Editing an antibody Fv against immunity protein Imm6

The target is immunity protein Imm6 from Clostridium, or possibly one domain of it: MNTQDIIDFLEDNDISEIEELKSDDESIILKLYYDFDQDETSAARAYANEESDVEEDSDEWYRDWYLAYLYDIAKDTLEEILEEMNEEFNTSSLLKIIPDNASSSEYMKFAAIVCSEEYEEDLEEELNDYV

The starting Fv, numbered sequentially along each chain, is: VH: EVKLEESGGGLVQPGGSMKLSCAASGFTFSQGLVDWVRQSPEKGLEWVAEIKNKAGSAAIHYAESVKGRFTVSRDDSKSSVYLQMNSLRAEDTGIYYCSGRGYEYWGQGTLVTVSA VL: QVVLTQSPGIMSASPGEKVTITCSASSSVYTVYWFQQKPGTSPKLWIYSTSYLESGVPARFRGSGSGTSYSLTISRMEAEDAATYYCQQGYNFPPTFGGGTKLEIK

The two are predicted to dock like this:
Amino acid sequence: MNTQDIIDFLEDNDISEIEELKSDDESIILKLYYDFDQDETSAARAYANEESDVEEDSDEWYRDWYLAYLYDIAKDTLEEILEEMNEEFNTSSLLKIIPDNASSSEYMKFAAIVCSEEYEEDLEEELNDYV
Amino acid sequence: EVKLEESGGGLVQPGGSMKLSCAASGFTFSQGLVDWVRQSPEKGLEWVAEIKNKAGSAAIHYAESVKGRFTVSRDDSKSSVYLQMNSLRAEDTGIYYCSGRGYEYWGQGTLVTVSA
Amino acid sequence: QVVLTQSPGIMSASPGEKVTITCSASSSVYTVYWFQQKPGTSPKLWIYSTSYLESGVPARFRGSGSGTSYSLTISRMEAEDAATYYCQQGYNFPPTFGGGTKLEIK
Repeated sequence: MNTQDIIDFLEDNDISEIEELKSDDESIILKLYYDFDQDETSAARAYANEESDVEEDSDEWYRDWYLAYLYDIAKDTLEEILEEMNEEFNTSSLLKIIPDNASSSEYMKFAAIVCSEEYEEDLEEELNDYV
Repeated sequence: EVKLEESGGGLVQPGGSMKLSCAASGFTFSQGLVDWVRQSPEKGLEWVAEIKNKAGSAAIHYAESVKGRFTVSRDDSKSSVYLQMNSLRAEDTGIYYCSGRGYEYWGQGTLVTVSA
Repeated sequence: QVVLTQSPGIMSASPGEKVTITCSASSSVYTVYWFQQKPGTSPKLWIYSTSYLESGVPARFRGSGSGTSYSLTISRMEAEDAATYYCQQGYNFPPTFGGGTKLEIK
């Protein structure tokens, strides 16, 4: 597995600001950002208003509907990119959100572990040290 | 590599004005929250202002101590954020930092001294 | 706004000593961030989301806490750990920082 090839692939898929949290011959752990655009945040607001019975901009509306929608967009998009990467480089990966000190409608942070297919360690256990 | 660099600090008299700049490389301000934070011996670290991107409704917020006197602006084409400071007071003296991604990135700071 | 009160304001520790720095919030917050600052430099993120070490932070550091009570612990003090440490919250607007704890090596 080549770390620079992984980073280049992610950058070619419009993932910028990649930070290597851990890098060795067996696995790498990366910090990634998903930056929302105005179409995505507008869609999340529409979803939360149309699908929930709760008051707009209340704590429940925001956390359980609005951010939940944005999380699904970010996670699904990043996982799709990682699946393509795994096919290209014969790797395995796992993605988890990194909690922030405030709710954010601008971006979400994720940690991703990437390793070769024959790597035998528990990916989730290893990744949890960084989220 | 992300770098933030503040500039524009210096000596100014009370009641004067000054404009600080924050330039970024390796980080796009159009994609994230930017904060201004200042540091003085008396008050330590003090949040001054924030500016969000368009996805965050381009919201701008100010600390009560500077509201009405300070104005934040951004120029995404220059990867820069600005802090216009008016009606400066002695208590505004300090090192001013810009910070990105929720205080994950900091510049080196620029010193503002407000003294007669 | 939330006031973060750090204790102690200044302390000294010998190499190998356990160090605990506390951060008390005037009202409940979900999490705090910790920053390390050495003289002549800007603050550096050290511990995020209460308990997770930023990249490059030695494993001897530990963060813990919830609600109104948070702490940063160094299991065995090293000379390079001498610095000022700040806690920070952004959950209750506006963002606020603690007054800092200056940690010196004996």

All structures here are models, and every effect on binding is a prediction drawn from them rather than a measurement.

In the first step, the light Gln88Leu mutation is predicted to compromise affinity. In CDR-L3, Gln88 hydrogen-bonds to target Asn101, which a leucine side chain cannot do. The variant yields no reliable pose, so blaming the lost bond is an inference. The starting design remains the parent sequence, the best so far, on which each step is built and judged.

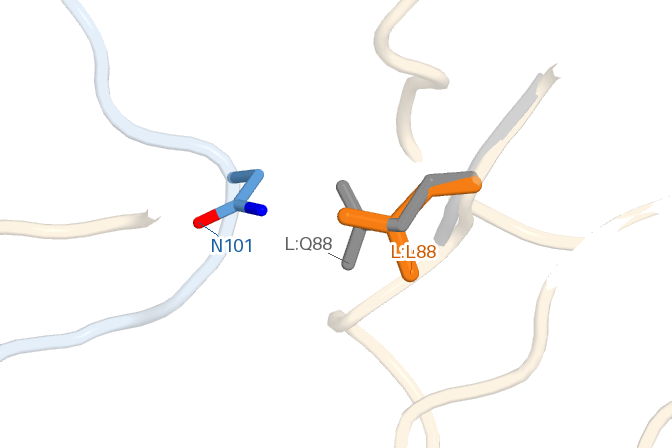
Light Gln88Leu near target Asn101, laid onto the earlier pose, with the old side chain gray, the new one orange and the target blue. Each close-up shows one of several predicted models, with close polar atoms joined by dashes; the text counts only contacts that most of the models share.

The heavy Gln31Lys variant is predicted to bind the target better. Both side chains rest against target Asp35 from CDR-H1, and elsewhere the heavy Gly102 backbone gains a hydrogen bond to target Tyr107. A positive charge plausibly suits the nearby carboxylate, although no salt bridge appears in this model. Lys31 joins the parent sequence.

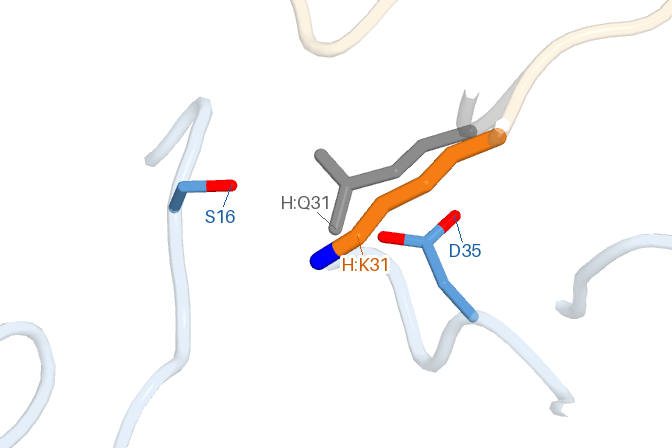
Heavy Gln31Lys with target Ser16 and Asp35.

For heavy Asn53Ser, the computed change in binding is a decrease. In CDR-H2, Asn53 packs against target Glu106 and bonds to it through the backbone. Serine keeps that bond and adds another but loses the packing, while heavy Ala55 loses its backbone bond to target Thr41. The extra bond apparently cannot repay these losses, and Asn53 stays.

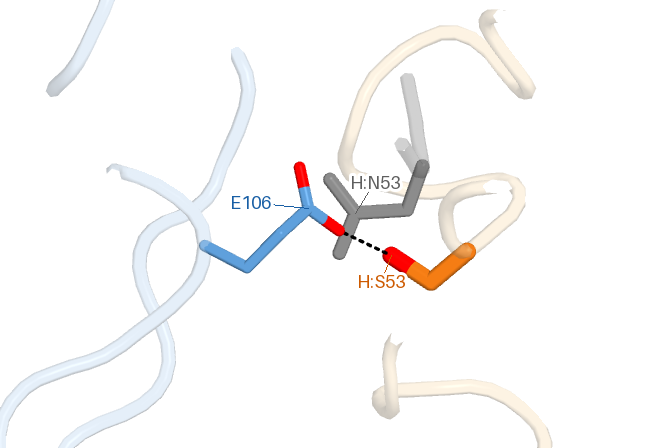
Heavy Asn53Ser with target Glu106.

Predicted binding with heavy Gly56Leu worsens. Glycine only grazes target Ser105 and Glu106, whereas leucine packs against Glu106. However, the backbone bonds from heavy Ala55 to target Thr41 and heavy Gly102 to target Tyr107 disappear. CDR-H2 may depend on the small size or flexibility of glycine, which is retained.

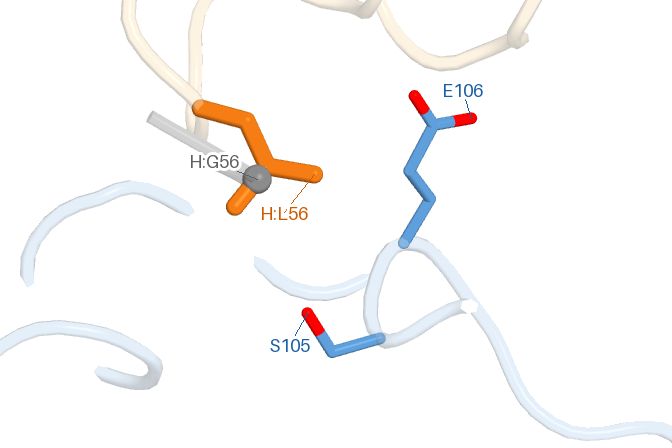
Heavy Gly56Leu with target Ser105 and Glu106.

Together, heavy Lys31Tyr + light Gln88Asn + light Gly90Leu are expected to compromise affinity. Tyr31 leaves target Asp35, the shorter Asn88 no longer reaches target Asn101, and Leu90, like glycine, makes only glancing contact. The pose shifts, and heavy Leu33 and Asn53 lose their backbone bonds to target Glu106. No single edit can be blamed, and none is kept.

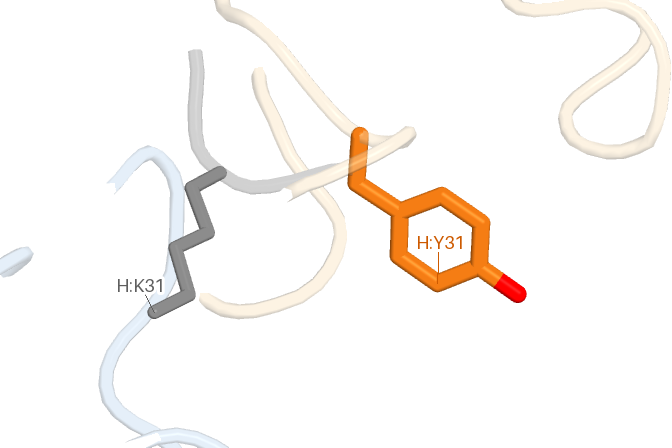
Heavy Lys31Tyr, with the old binder laid onto the new pose and no target residue near enough to draw.

The heavy Ile51Tyr + heavy Asn53Lys + light Tyr91Asp variant is modeled to bind worse. Neither residue at 51 makes lasting target contact, and Asp91 in CDR-L3 loses tyrosine's faint touch on target Arg63. Lys53 still lies against target Glu106, but its backbone bond moves to target Ser104. The pose shifts and heavy Leu33 and Lys52 also lose contacts with Glu106, suggesting a weakened grip on that loop. The parent sequence stands.

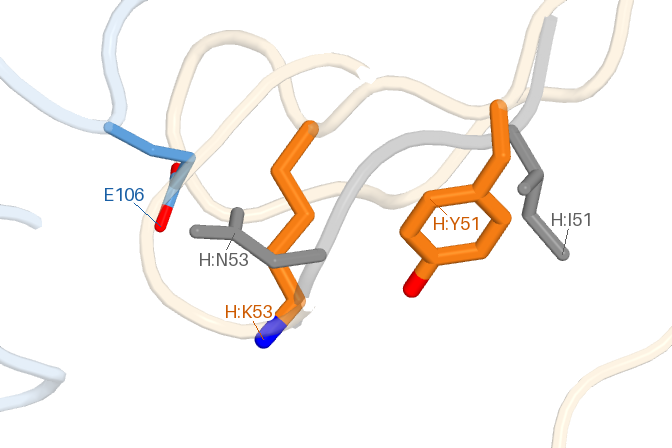
Heavy Asn53Lys and Ile51Tyr with target Glu106, the old binder laid onto the new pose.

For heavy Thr28Phe + heavy Glu50Asp + heavy Gly102Val, the prediction is a large decrease in binding. In the parent, Thr28 brushes target Glu17, Glu50 has no stable target contact, and Gly102 in CDR-H3 bonds to target Tyr107 through its backbone. A branched valine might crowd that close approach, but without a dependable pose the cause stays uncertain. All three edits are dropped.

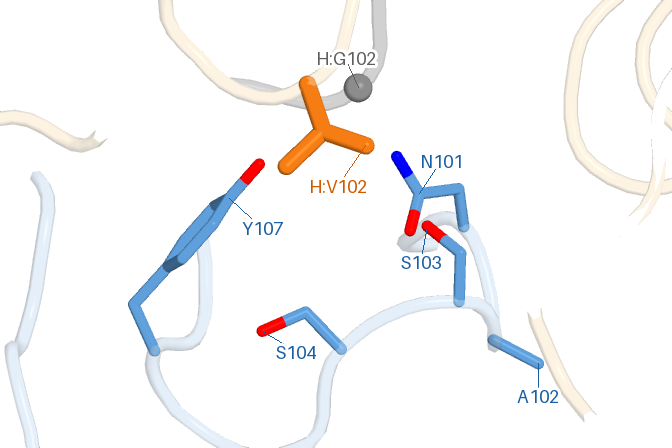
Heavy Gly102Val with target Asn101, Ala102, Ser103, Ser104 and Tyr107.

Computed binding with heavy Lys54Ile worsens. Both side chains merely skim target Gln38 from CDR-H2, so the contacts do not explain the result. Losing a positive charge near an acidic target is one possibility. Lys54 stays.

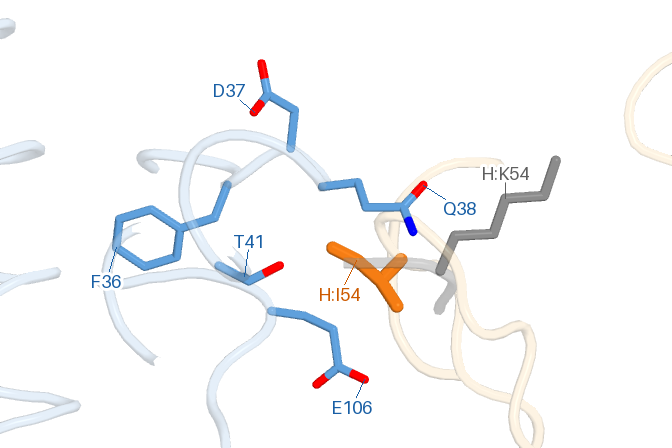
Heavy Lys54Ile with target Phe36, Asp37, Gln38, Thr41 and Glu106.

The heavy Ala55Arg + light Ser49Gly + light Tyr91Trp mutations are predicted to lower affinity. Arg55 trades alanine's backbone bond to target Thr41 for salt bridges with Asp37 and Glu40, and Trp91 settles against target Tyr62, Leu67 and Ser104. In CDR-L2, Gly49 loses serine's bond to the target Pro99 backbone. The pose shifts, again breaking the backbone bonds to target Glu106. The new contacts seem to come at the expense of established ones, and the set is discarded.

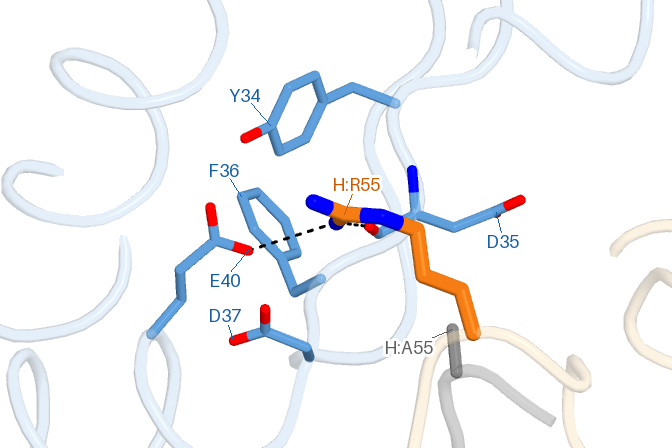
Heavy Ala55Arg with target Tyr34, Asp35, Phe36, Asp37 and Glu40, the old binder laid onto the new pose.

The heavy Leu33Pro + light Tyr52Ile + light Gly90Ala variant is expected to bind far better. Pro33 in CDR-H1 packs against target Glu106 in place of leucine's backbone bond. Ile52 in CDR-L2 keeps tyrosine's packing on target Tyr130 and Val131, but gives up the Asp129 contact and a bond to the Val131 backbone. Where Gly90 made little contact, Ala90 meets target Asn101 and bonds to Ser103 through its backbone. Heavy Lys31 and Lys52 now form salt bridges with target Asp35 and Glu106, respectively. Proline and alanine may stiffen their loops in a favorable shape, though the credit cannot be divided. All three enter the parent sequence.

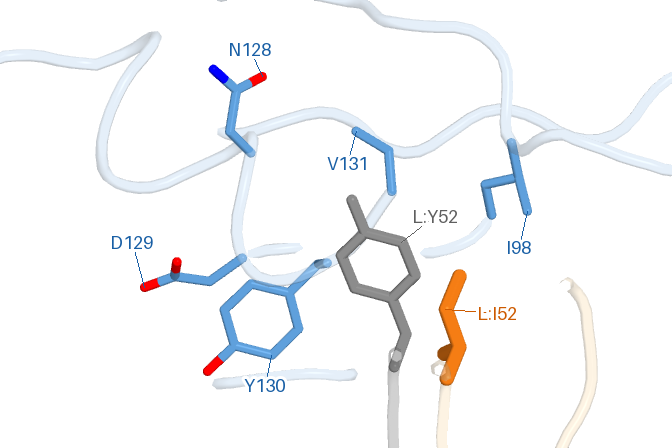
Light Tyr52Ile with target Ile98, Asn128, Asp129, Tyr130 and Val131.

For light Tyr91Glu, the modeled change in binding is a decrease. Tyr91 by now hydrogen-bonds to target Arg63 and lies against Arg63 and Ala102. Glutamate replaces all this with a salt bridge to Arg63, and light Ala90 loses its packing on target Asn101. The broad ring seems worth more than the charge pair, so Tyr91 remains.

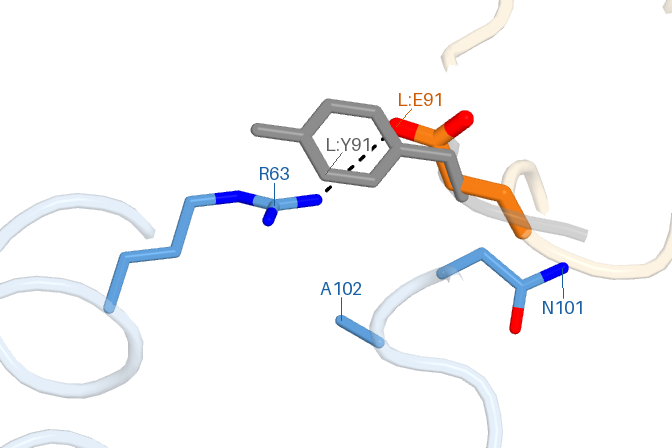
Light Tyr91Glu with target Arg63, Asn101 and Ala102.

Predicted binding with light Thr31Ile improves. Both residues pack against target Asp100 from CDR-L1, and the light Tyr91 backbone gains a bond to target Asn101. The larger, nonpolar isoleucine may seat the light chain more snugly on this loop. The edit is carried forward.

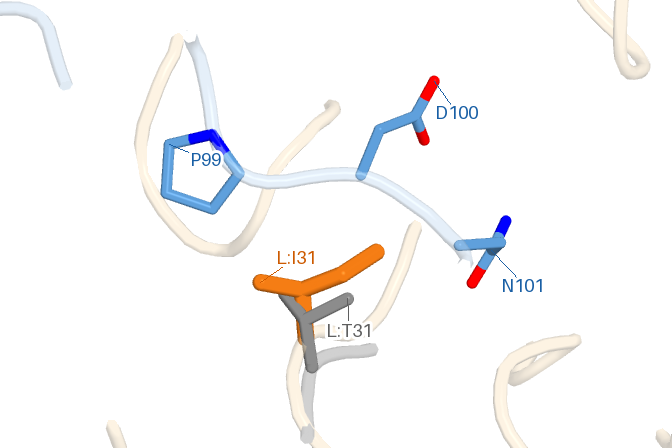
Light Thr31Ile with target Pro99, Asp100 and Asn101.

The light Tyr91Trp mutation is predicted to leave affinity about the same. Tryptophan preserves the packing on target Arg63 and Ala102 and the backbone bond to Asn101, while exchanging the backbone bond to Arg63 for packing on Asn101. Either aromatic ring appears to serve, and the parent sequence keeps tyrosine.

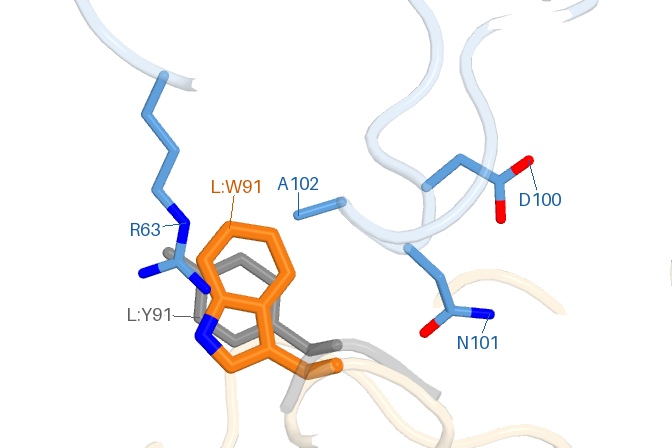
Light Tyr91Trp with target Arg63, Asp100, Asn101 and Ala102.

The heavy Gly56Asn + light Tyr91Trp + light Asn92Tyr variant is computed to bind worse. Asn56 adds hydrogen bonds to target Ser105 and packing on Ser105 and Glu106. Trp91 sits much as in the previous step, and Tyr92, like asparagine, hardly reaches target Arg63. Heavy Phe27 loses its packing on target Glu17, and light Tyr30 on target Pro99. Since Trp91 alone is neutral, suspicion falls on the other edits or the combination, and none is adopted.

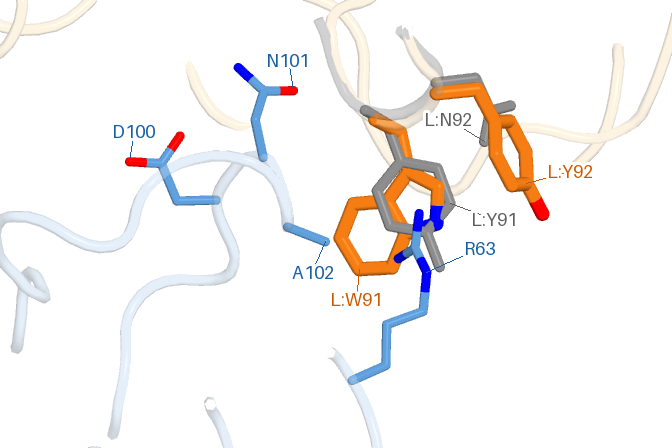
Light Tyr91Trp and Asn92Tyr with target Arg63, Asp100, Asn101 and Ala102.

The best design carries heavy Gln31Lys + Leu33Pro and light Thr31Ile + Tyr52Ile + Gly90Ala. It has a confidently modeled interface and is predicted to bind far better than the start.

Its sequence is: VH: EVKLEESGGGLVQPGGSMKLSCAASGFTFSKGPVDWVRQSPEKGLEWVAEIKNKAGSAAIHYAESVKGRFTVSRDDSKSSVYLQMNSLRAEDTGIYYCSGRGYEYWGQGTLVTVSA VL: QVVLTQSPGIMSASPGEKVTITCSASSSVYIVYWFQQKPGTSPKLWIYSTSILESGVPARFRGSGSGTSYSLTISRMEAEDAATYYCQQAYNFPPTFGGGTKLEIK

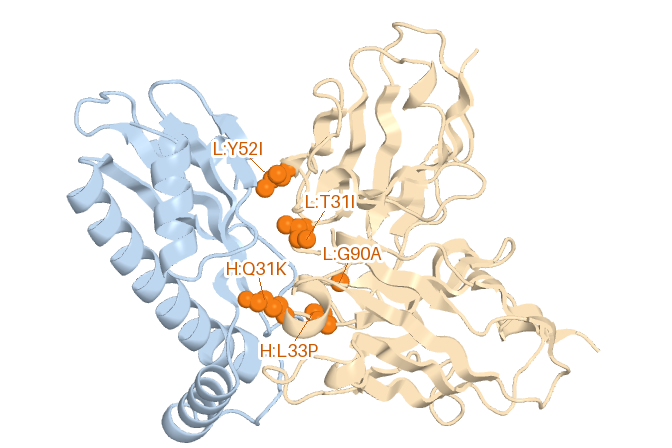
The final complex, with the target pale blue, the binder pale orange and side chains that differ from the start as orange spheres.

The predictions favor a heavy chain that complements the target's charges. Lys31 and Arg101 pair with target Asp35, Arg101 also with Glu17, and Glu104 with target Lys109. Target Glu106 is held by a salt bridge from heavy Lys52, packing from Pro33, and both packing and a backbone bond from Asn53.

On the light chain, the predictions favor close packing along the target loop from Ile98 to Ser103: isoleucine at 31 and 52, alanine at 90 and an aromatic ring at 91, with Tyr33 and Ser49 supplying hydrogen bonds. They disfavor leucine at light 88, an acid at light 91, serine at heavy 53, isoleucine at heavy 54, and larger residues at heavy Gly56 and, less certainly, Gly102. Added hydrogen bonds and salt bridges do not appear to pay when they displace the existing fit.